User: The target is phosphopantetheine adenylyltransferase from Bacillota.

Target sequence: MHNKCVFAGTFDPPTAGHEKVVSVCLKMFDEVVVAVMTNGGKTPLLTVEERLSLLNKLYAGESRVKVISFGGAAVDLLERENTVFYVRGVRNTVDFEYENLDRFASKKLKKDMVTIYIPAEQEDLHISSTLVRNSVKFGKDFKGLVPAKIAEDLAAILKNK

Starting nanobody, numbered sequentially: QVQLVESGGGLVQPGGSLRLSCVASGFTSSWISANWFRQAPGKEREFVAGVDRILGSTYYADSVKGRFTVSRDDAKNTVYLQMNSLKPEDTGVYYCKRFDLRLSEDLWGQGTQVTVSS

This is the structural model for those sequences.
Amino acid sequence: MHNKCVFAGTFDPPTAGHEKVVSVCLKMFDEVVVAVMTNGGKTPLLTVEERLSLLNKLYAGESRVKVISFGGAAVDLLERENTVFYVRGVRNTVDFEYENLDRFASKKLKKDMVTIYIPAEQEDLHISSTLVRNSVKFGKDFKGLVPAKIAEDLAAILKNK
Amino acid sequence: QVQLVESGGGLVQPGGSLRLSCVASGFTSSWISANWFRQAPGKEREFVAGVDRILGSTYYADSVKGRFTVSRDDAKNTVYLQMNSLKPEDTGVYYCKRFDLRLSEDLWGQGTQVTVSS
Repeated sequence: MHNKCVFAGTFDPPTAGHEKVVSVCLKMFDEVVVAVMTNGGKTPLLTVEERLSLLNKLYAGESRVKVISFGGAAVDLLERENTVFYVRGVRNTVDFEYENLDRFASKKLKKDMVTIYIPAEQEDLHISSTLVRNSVKFGKDFKGLVPAKIAEDLAAILKNK
Repeated sequence: QVQLVESGGGLVQPGGSLRLSCVASGFTSSWISANWFRQAPGKEREFVAGVDRILGSTYYADSVKGRFTVSRDDAKNTVYLQMNSLKPEDTGVYYCKRFDLRLSEDLWGQGTQVTVSS
């Protein structure tokens, strides 16, 4: 039996970068838990329902991906999912420094936690949820920044906001 | 006490039709998607069709496109799978699954048998 991992984030919205992290996880693990974390302080562009629906469509038919939402801390999610493997995507050294500080705090709470950083490919370094949200704010095309399977759905959701 | 119950399975000849129902009890309007899966003896469970409440879209496995239609009746808390032009390879136990936002988990029914043979 191969292990399970947790890939957590806000996914507001899901991006092509997120999709590539999951594809790497699927090469390493039998099951990937994609968790929409709801404990952030900022008002999201998309509701939790919208984010979950987009991810469910993206991974429809992929039985090895489980999509959930979770309101607690990452260590609580790892305990609930009975895994030590926590995955984050990183694009640059600023991402790494931020993620590594969080890792330090989390490891004090769960000493057996194993954090895995998946670097973005060179052609994807510009892709982020922030870039998608900013593109929407300024009326710019975002479809190349999100998975093709859900790009039209995301456009439809945003048209009604 | 949240339960999903599938019904409508049975024995049918190739080319025939069946309509499956998945009724949810103990649910509120907190579900997001409903999906149909099937499992033939000795095989892995496979996705068949799904419907999404938020996106309003339906999606189908390639093997059933044009033959199967998923629909819902929110007043009855029911999701349907209309299966037309049935083939022997459609034989299996059909399960419905829903993601319940409040529970943050997938909930499965116990399944209904569909057998397509001459």

None of these binders has been made or assayed, so all structures and outcomes are predictions.

What does G to N at binder position 56 do?

Model: This variant is superior by the score and becomes the best design so far. Neither side of this CDR2 swap contacts the target steadily, but the neighbouring binder residue L55 gains packing against target L54. Asparagine is less flexible than glycine and may help by shaping the loop.

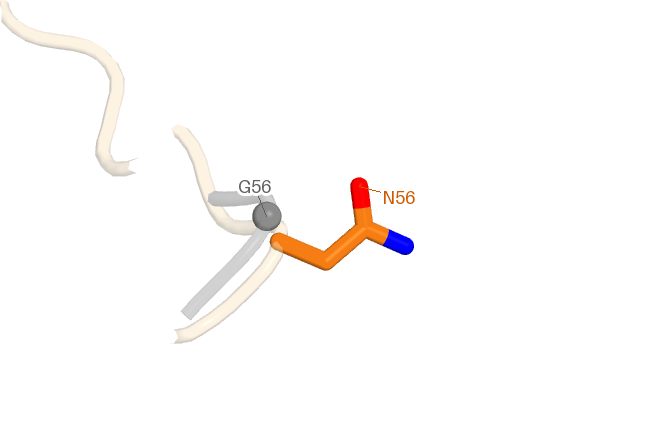
G to N at binder position 56, with no target residue near enough to draw; close-ups show old side chains gray, new ones orange and target residues blue. These views use one predicted model apiece and draw its polar contacts as dashes; only those that persist from model to model count as bonds in the text.

User: What about I to N at position 32 with L to W at 55?

Model: By the score it is far inferior, and no reliable binding arrangement emerges. Before, I32 in CDR1 lies against target E49 and L52, while L55 nestles among target S53, L54, K57, D153 and I157. Tryptophan may be too bulky for that helical patch, though either swap could be responsible.

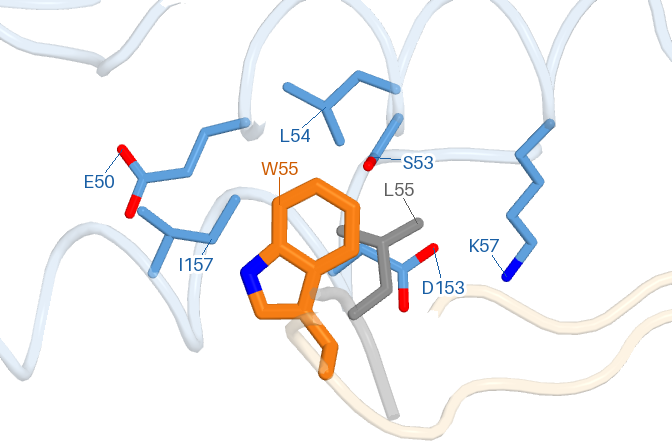
L to W at 55, with target S53, L54, K57, D153 and I157.

User: And S to T at position 33 with I to M at 54?

Model: The pair is far inferior by the score. T33 in CDR1 gains a hydrogen bond to target N56. In CDR2, M54 keeps isoleucine's contacts with target E49 and E50 but loses S53, and binder L55 loses target L54. Looser CDR2 packing may outweigh the new bond.

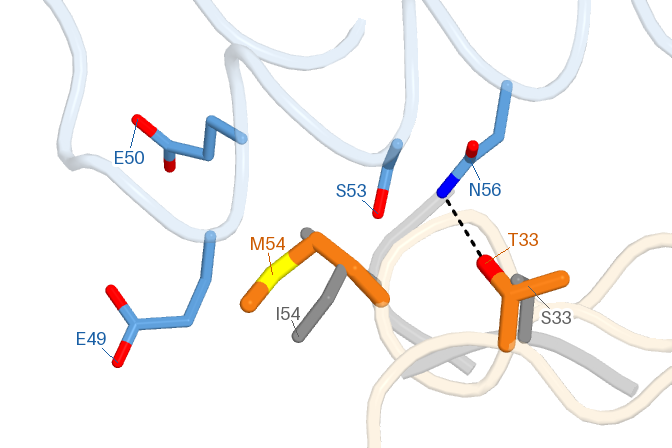
I to M at 54 and S to T at 33, with target E49, E50, S53 and N56.

User: How does L to Y at position 55 fare with S to R at 57?

Model: It is far inferior by the score, with no dependable placement on the target. Tyrosine may crowd the site leucine fills. Binder S57, also in CDR2, only grazes target K57 and D153, and arginine there could be repelled by the lysine.

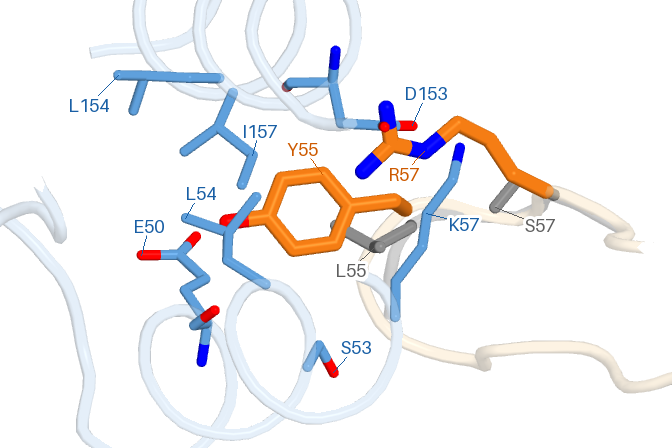
L to Y at 55 and S to R at 57, overlaid on the earlier pose, with target L54, K57 and D153.

User: What happens with N to H at position 35 and L to S at 101?

Model: The result is superior by the score, and both swaps carry forward. In CDR1, H35 rests against target N56 and A60, where asparagine only brushed A60. In CDR3, S101 trades leucine's packing on target E49 for a hydrogen bond, which suits a carboxylate. Binder F99 shifts from target I68 to N56, and binder S104 loses its bond to the target S69 backbone. Either swap could supply the gain.

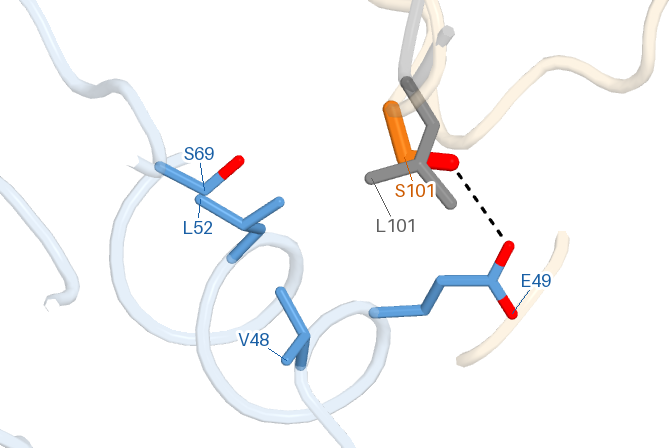
L to S at 101, with target V48, E49, L52 and S69.

User: What about S to D at position 30, A to N at 34 and H to N at 35?

Model: These CDR1 swaps leave the design level by the score and are not kept. Position 30 loses a faint touch on target E49, and 34 has no steady contact either way. N35 gives up histidine's packing, but new hydrogen bonds from binder S57 to target K57 and binder S104 to the target S69 backbone may compensate.

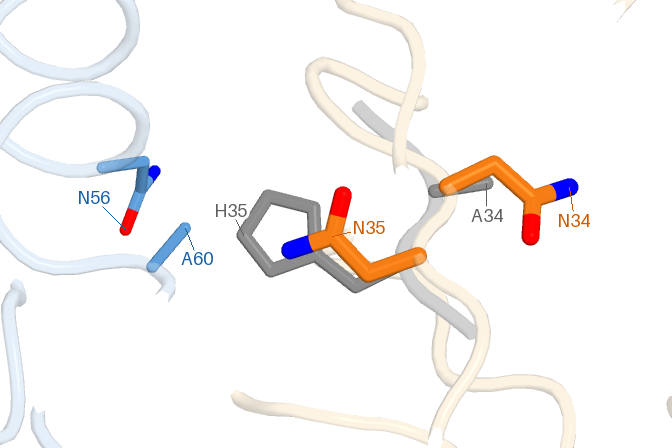
H to N at 35 and A to N at 34, with target N56 and A60.

User: And L to D at position 55, S to D at 57 and S to V at 104?

Model: This variant is far inferior by the score, and its position on the target is uncertain. D55 replaces hydrophobic packing with a negative charge near target D153, a plausible cause. Effects of D57, or of V104 in CDR3, where serine's backbone bonds to target R80, cannot be separated out.

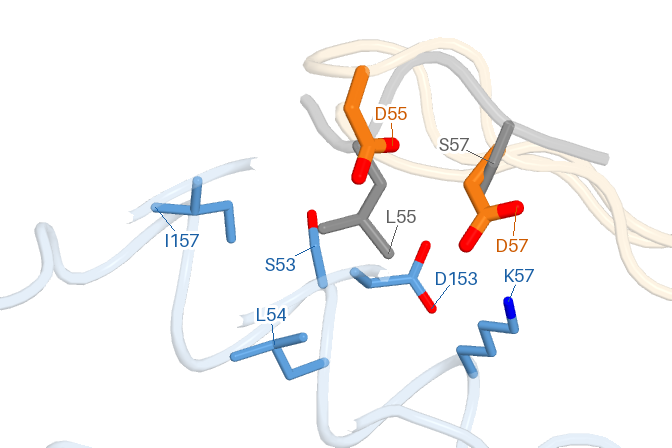
L to D at 55 and S to D at 57, overlaid on the earlier pose, with target L54, K57 and D153.

User: What comes of A to N at position 34, H to N at 35 and L to S at 103?

Model: By the score it is about equal, so the best design so far stands. Neither 34 nor 103 in CDR3 has steady contacts before or after. N35 again loses the packing on target N56 and A60, perhaps offset by binder S104 touching target I68 and hydrogen bonding to S69.

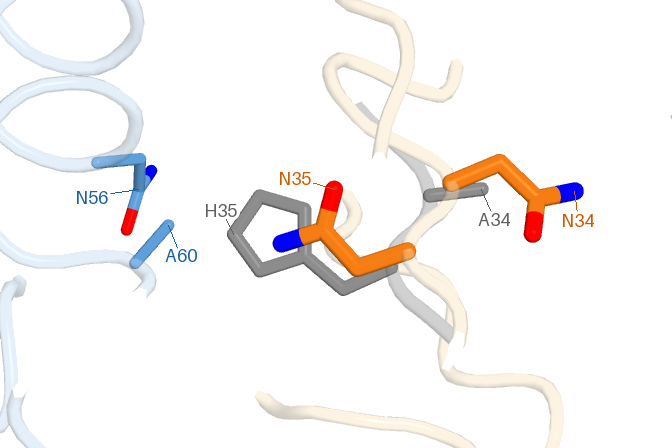
H to N at 35 and A to N at 34, with target N56 and A60.

User: How about I to G at position 32, A to N at 34 and S to D at 57?

Model: This combination is superior by the score and becomes the best design so far. Binder D57 turns serine's slight touch into a salt bridge with target K57, despite the like charge of target D153 nearby. G32 sheds packing on target E49, L52 and S53, N34 makes no steady contact, and binder S104 gains hydrogen bonds to target S69. The salt bridge is an appealing explanation, but no variant isolates it.

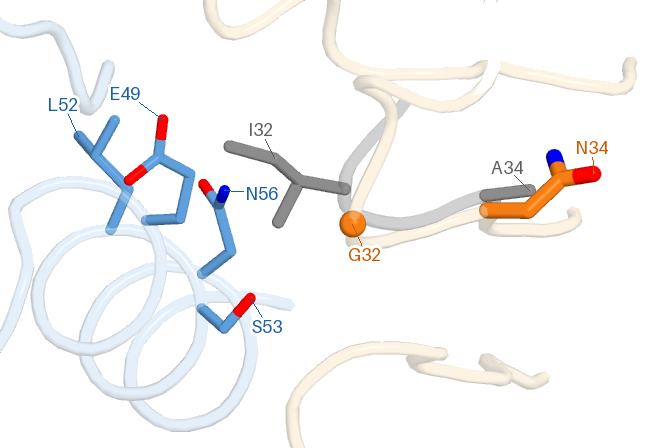
I to G at 32 and A to N at 34, with target E49, L52, S53 and N56.

User: What about H to F at position 35, D to Q at 52 and Y to F at 59?

Model: The variant is far inferior by the score and finds no trustworthy fit. Beforehand, H35 meets target N56 and A60, while in CDR2, D52 hydrogen bonds to target S53 and Y59 leans on target K57. Losing polar or charged groups beside this polar surface may be the cost.

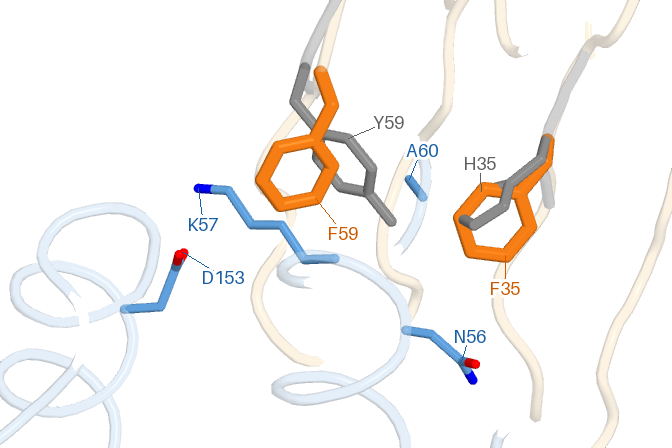
Y to F at 59 and H to F at 35, overlaid on the earlier pose, with target N56, K57 and A60.

User: And L to F at position 55 with D to I at 57?

Model: It ranks as far inferior by the score, without a credible complex. Isoleucine cannot form the salt bridge to target K57, and a rigid ring may fit poorly where leucine meets target S53, L54, K57 and D153.

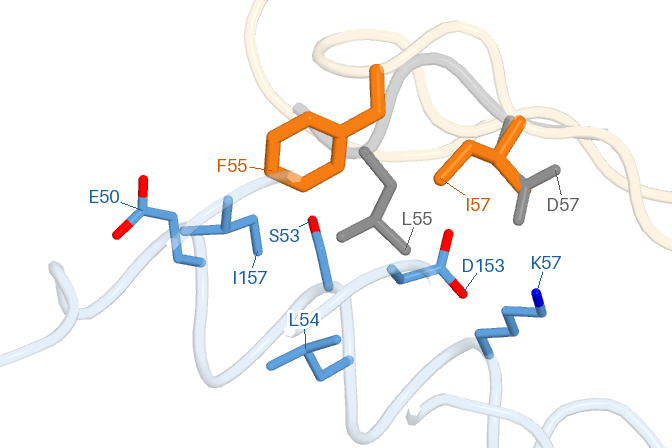
L to F at 55 and D to I at 57, overlaid on the earlier pose, with target L54, K57 and D153.

User: What if L to F at position 55 comes with S to Y at 101?

Model: That is inferior by the score. F55 gains target I157 but loses K57. Y101 packs against target E49 and L52, which serine now only skims, and hydrogen bonds to target S53. The contacts look richer and do not clearly explain the decline.

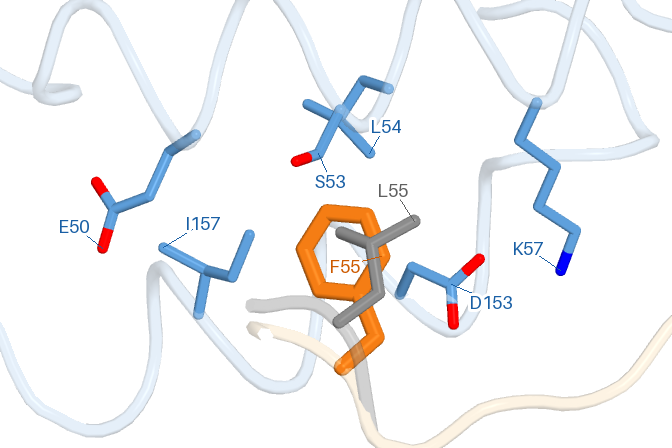
L to F at 55, with target S53, L54, K57, D153 and I157.

User: How do G to R at position 32, Y to N at 59 and S to V at 101 fare?

Model: Together they are far inferior by the score, and the docking is unresolved. Asparagine lacks the ring that lies along target K57. R32 and V101 also add bulk where small residues lightly touch the target helix around L52 and S53. Any of these could contribute.

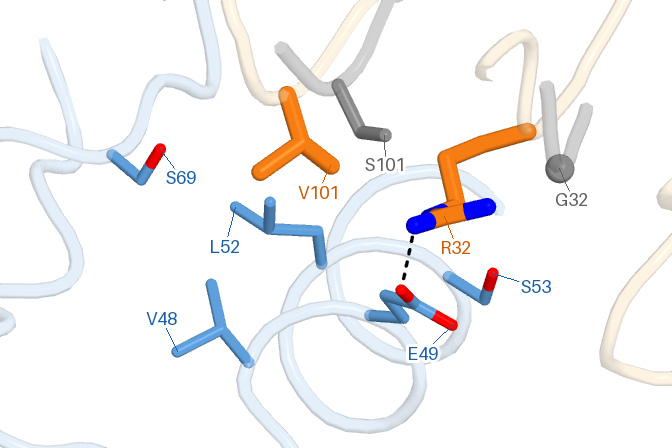
S to V at 101 and G to R at 32, with target E49, L52, S53 and S69.

User: What about D to L at position 52, Y to N at 59 and S to K at 104?

Model: By the score this is far inferior, with no reliable pose. Leucine cannot keep aspartate's hydrogen bond to target S53, and the ring beside target K57 is gone. Lysine may also be too long for serine's place against the strand at target I68 and S69.

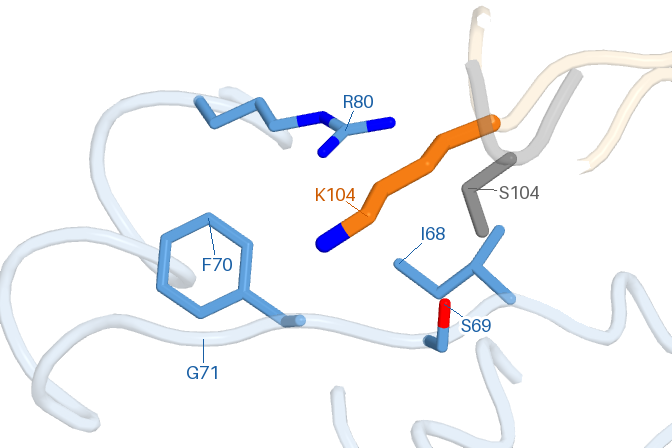
S to K at 104, overlaid on the earlier pose, with target I68, S69 and R80.

User: And G to Q at position 32, D to G at 52 and S to G at 101?

Model: The outcome is far inferior by the score. Q32 adds packing on target E49, L52 and S53, and the G101 backbone bonds to target S69. However, G52 loses the hydrogen bond to target S53, binder I54 and L55 both leave that serine, and L55 also loses target L54. This suggests that D52 helps seat CDR2.

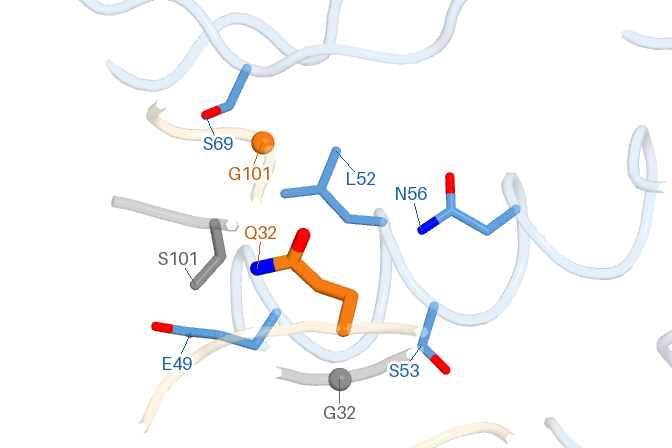
G to Q at 32 and S to G at 101, with target E49, L52, S53 and S69.

User: What does L to G at position 55 do?

Model: Even alone, it is far inferior by the score, leaving no convincing arrangement. Glycine has no side chain to fill the space among target S53, L54, K57 and D153, and it adds flexibility. This is the most direct evidence that leucine anchors the modelled interface.

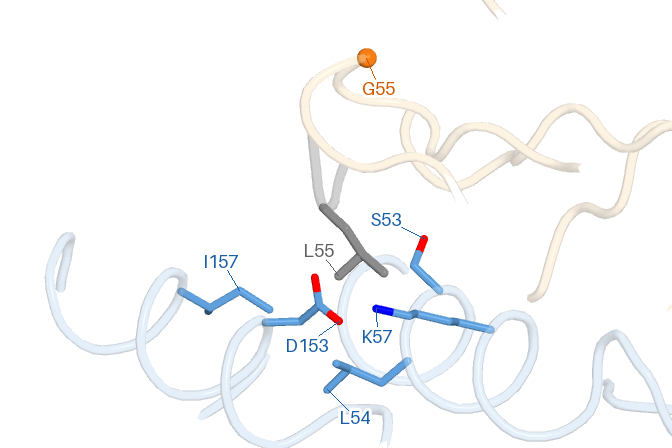
L to G at 55, overlaid on the earlier pose, with target S53, L54, K57 and D153.

User: What about D to K at position 52, D to G at 57 and S to Y at 101?

Model: This variant is far inferior by the score and lacks a settled position. It removes the aspartates that engage target S53 and K57, possibly undoing CDR2's polar grip. The share of Y101, replacing a serine that brushes target E49 and L52, is unknown.

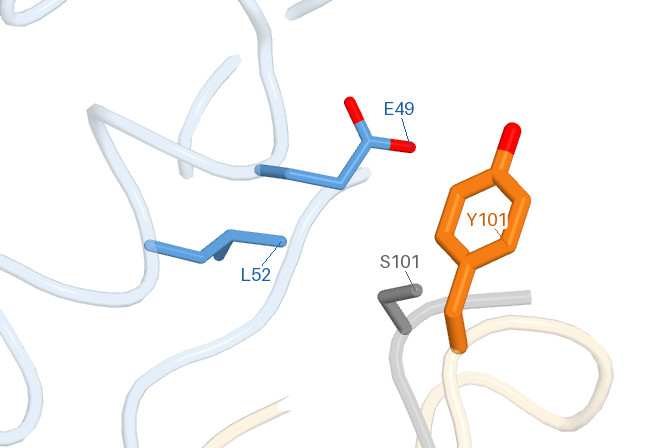
S to Y at 101, overlaid on the earlier pose, with target E49 and L52.

User: Which design is best overall?

Model: It carries G32, N34, H35, N56, D57 and S101. It is far superior to the start by the score, with a confidently predicted interface.

Final sequence: QVQLVESGGGLVQPGGSLRLSCVASGFTSSWGSNHWFRQAPGKEREFVAGVDRILNDTYYADSVKGRFTVSRDDAKNTVYLQMNSLKPEDTGVYYCKRFDSRLSEDLWGQGTQVTVSS

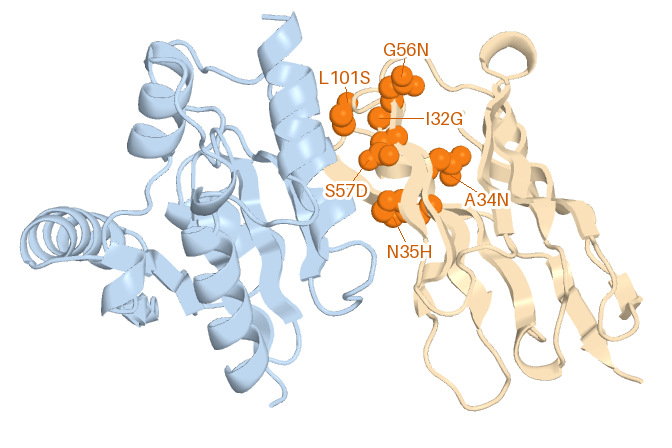
The final complex, with the target pale blue, the binder pale orange and changed side chains as orange spheres.

User: What does this target want from a binder?

Model: The predictions favor a CDR2 seated on the target helix spanning E49 to K57. Leucine at binder position 55 is the best-supported requirement, with branched, hydrophobic I54 beside it. Binder D52 hydrogen bonds to target S53, while binder D57 and Y59 offer target K57 a negative charge and a ring. Asparagine at binder 56 appears to help indirectly.

Around that core, binder H35 and framework F47 cover target A60, binder F99 meets target L52, and small, polar binder S104 bonds to target S69. Position 35 seems to tolerate asparagine, and small residues suffice at 32 and 101.

The predictions discourage glycine at 55 and, less certainly because those swaps come in groups, aromatics or aspartate there, replacing D52 or Y59, and losing the salt bridge at 57. Extra contacts elsewhere do not appear to make up for a disturbed CDR2.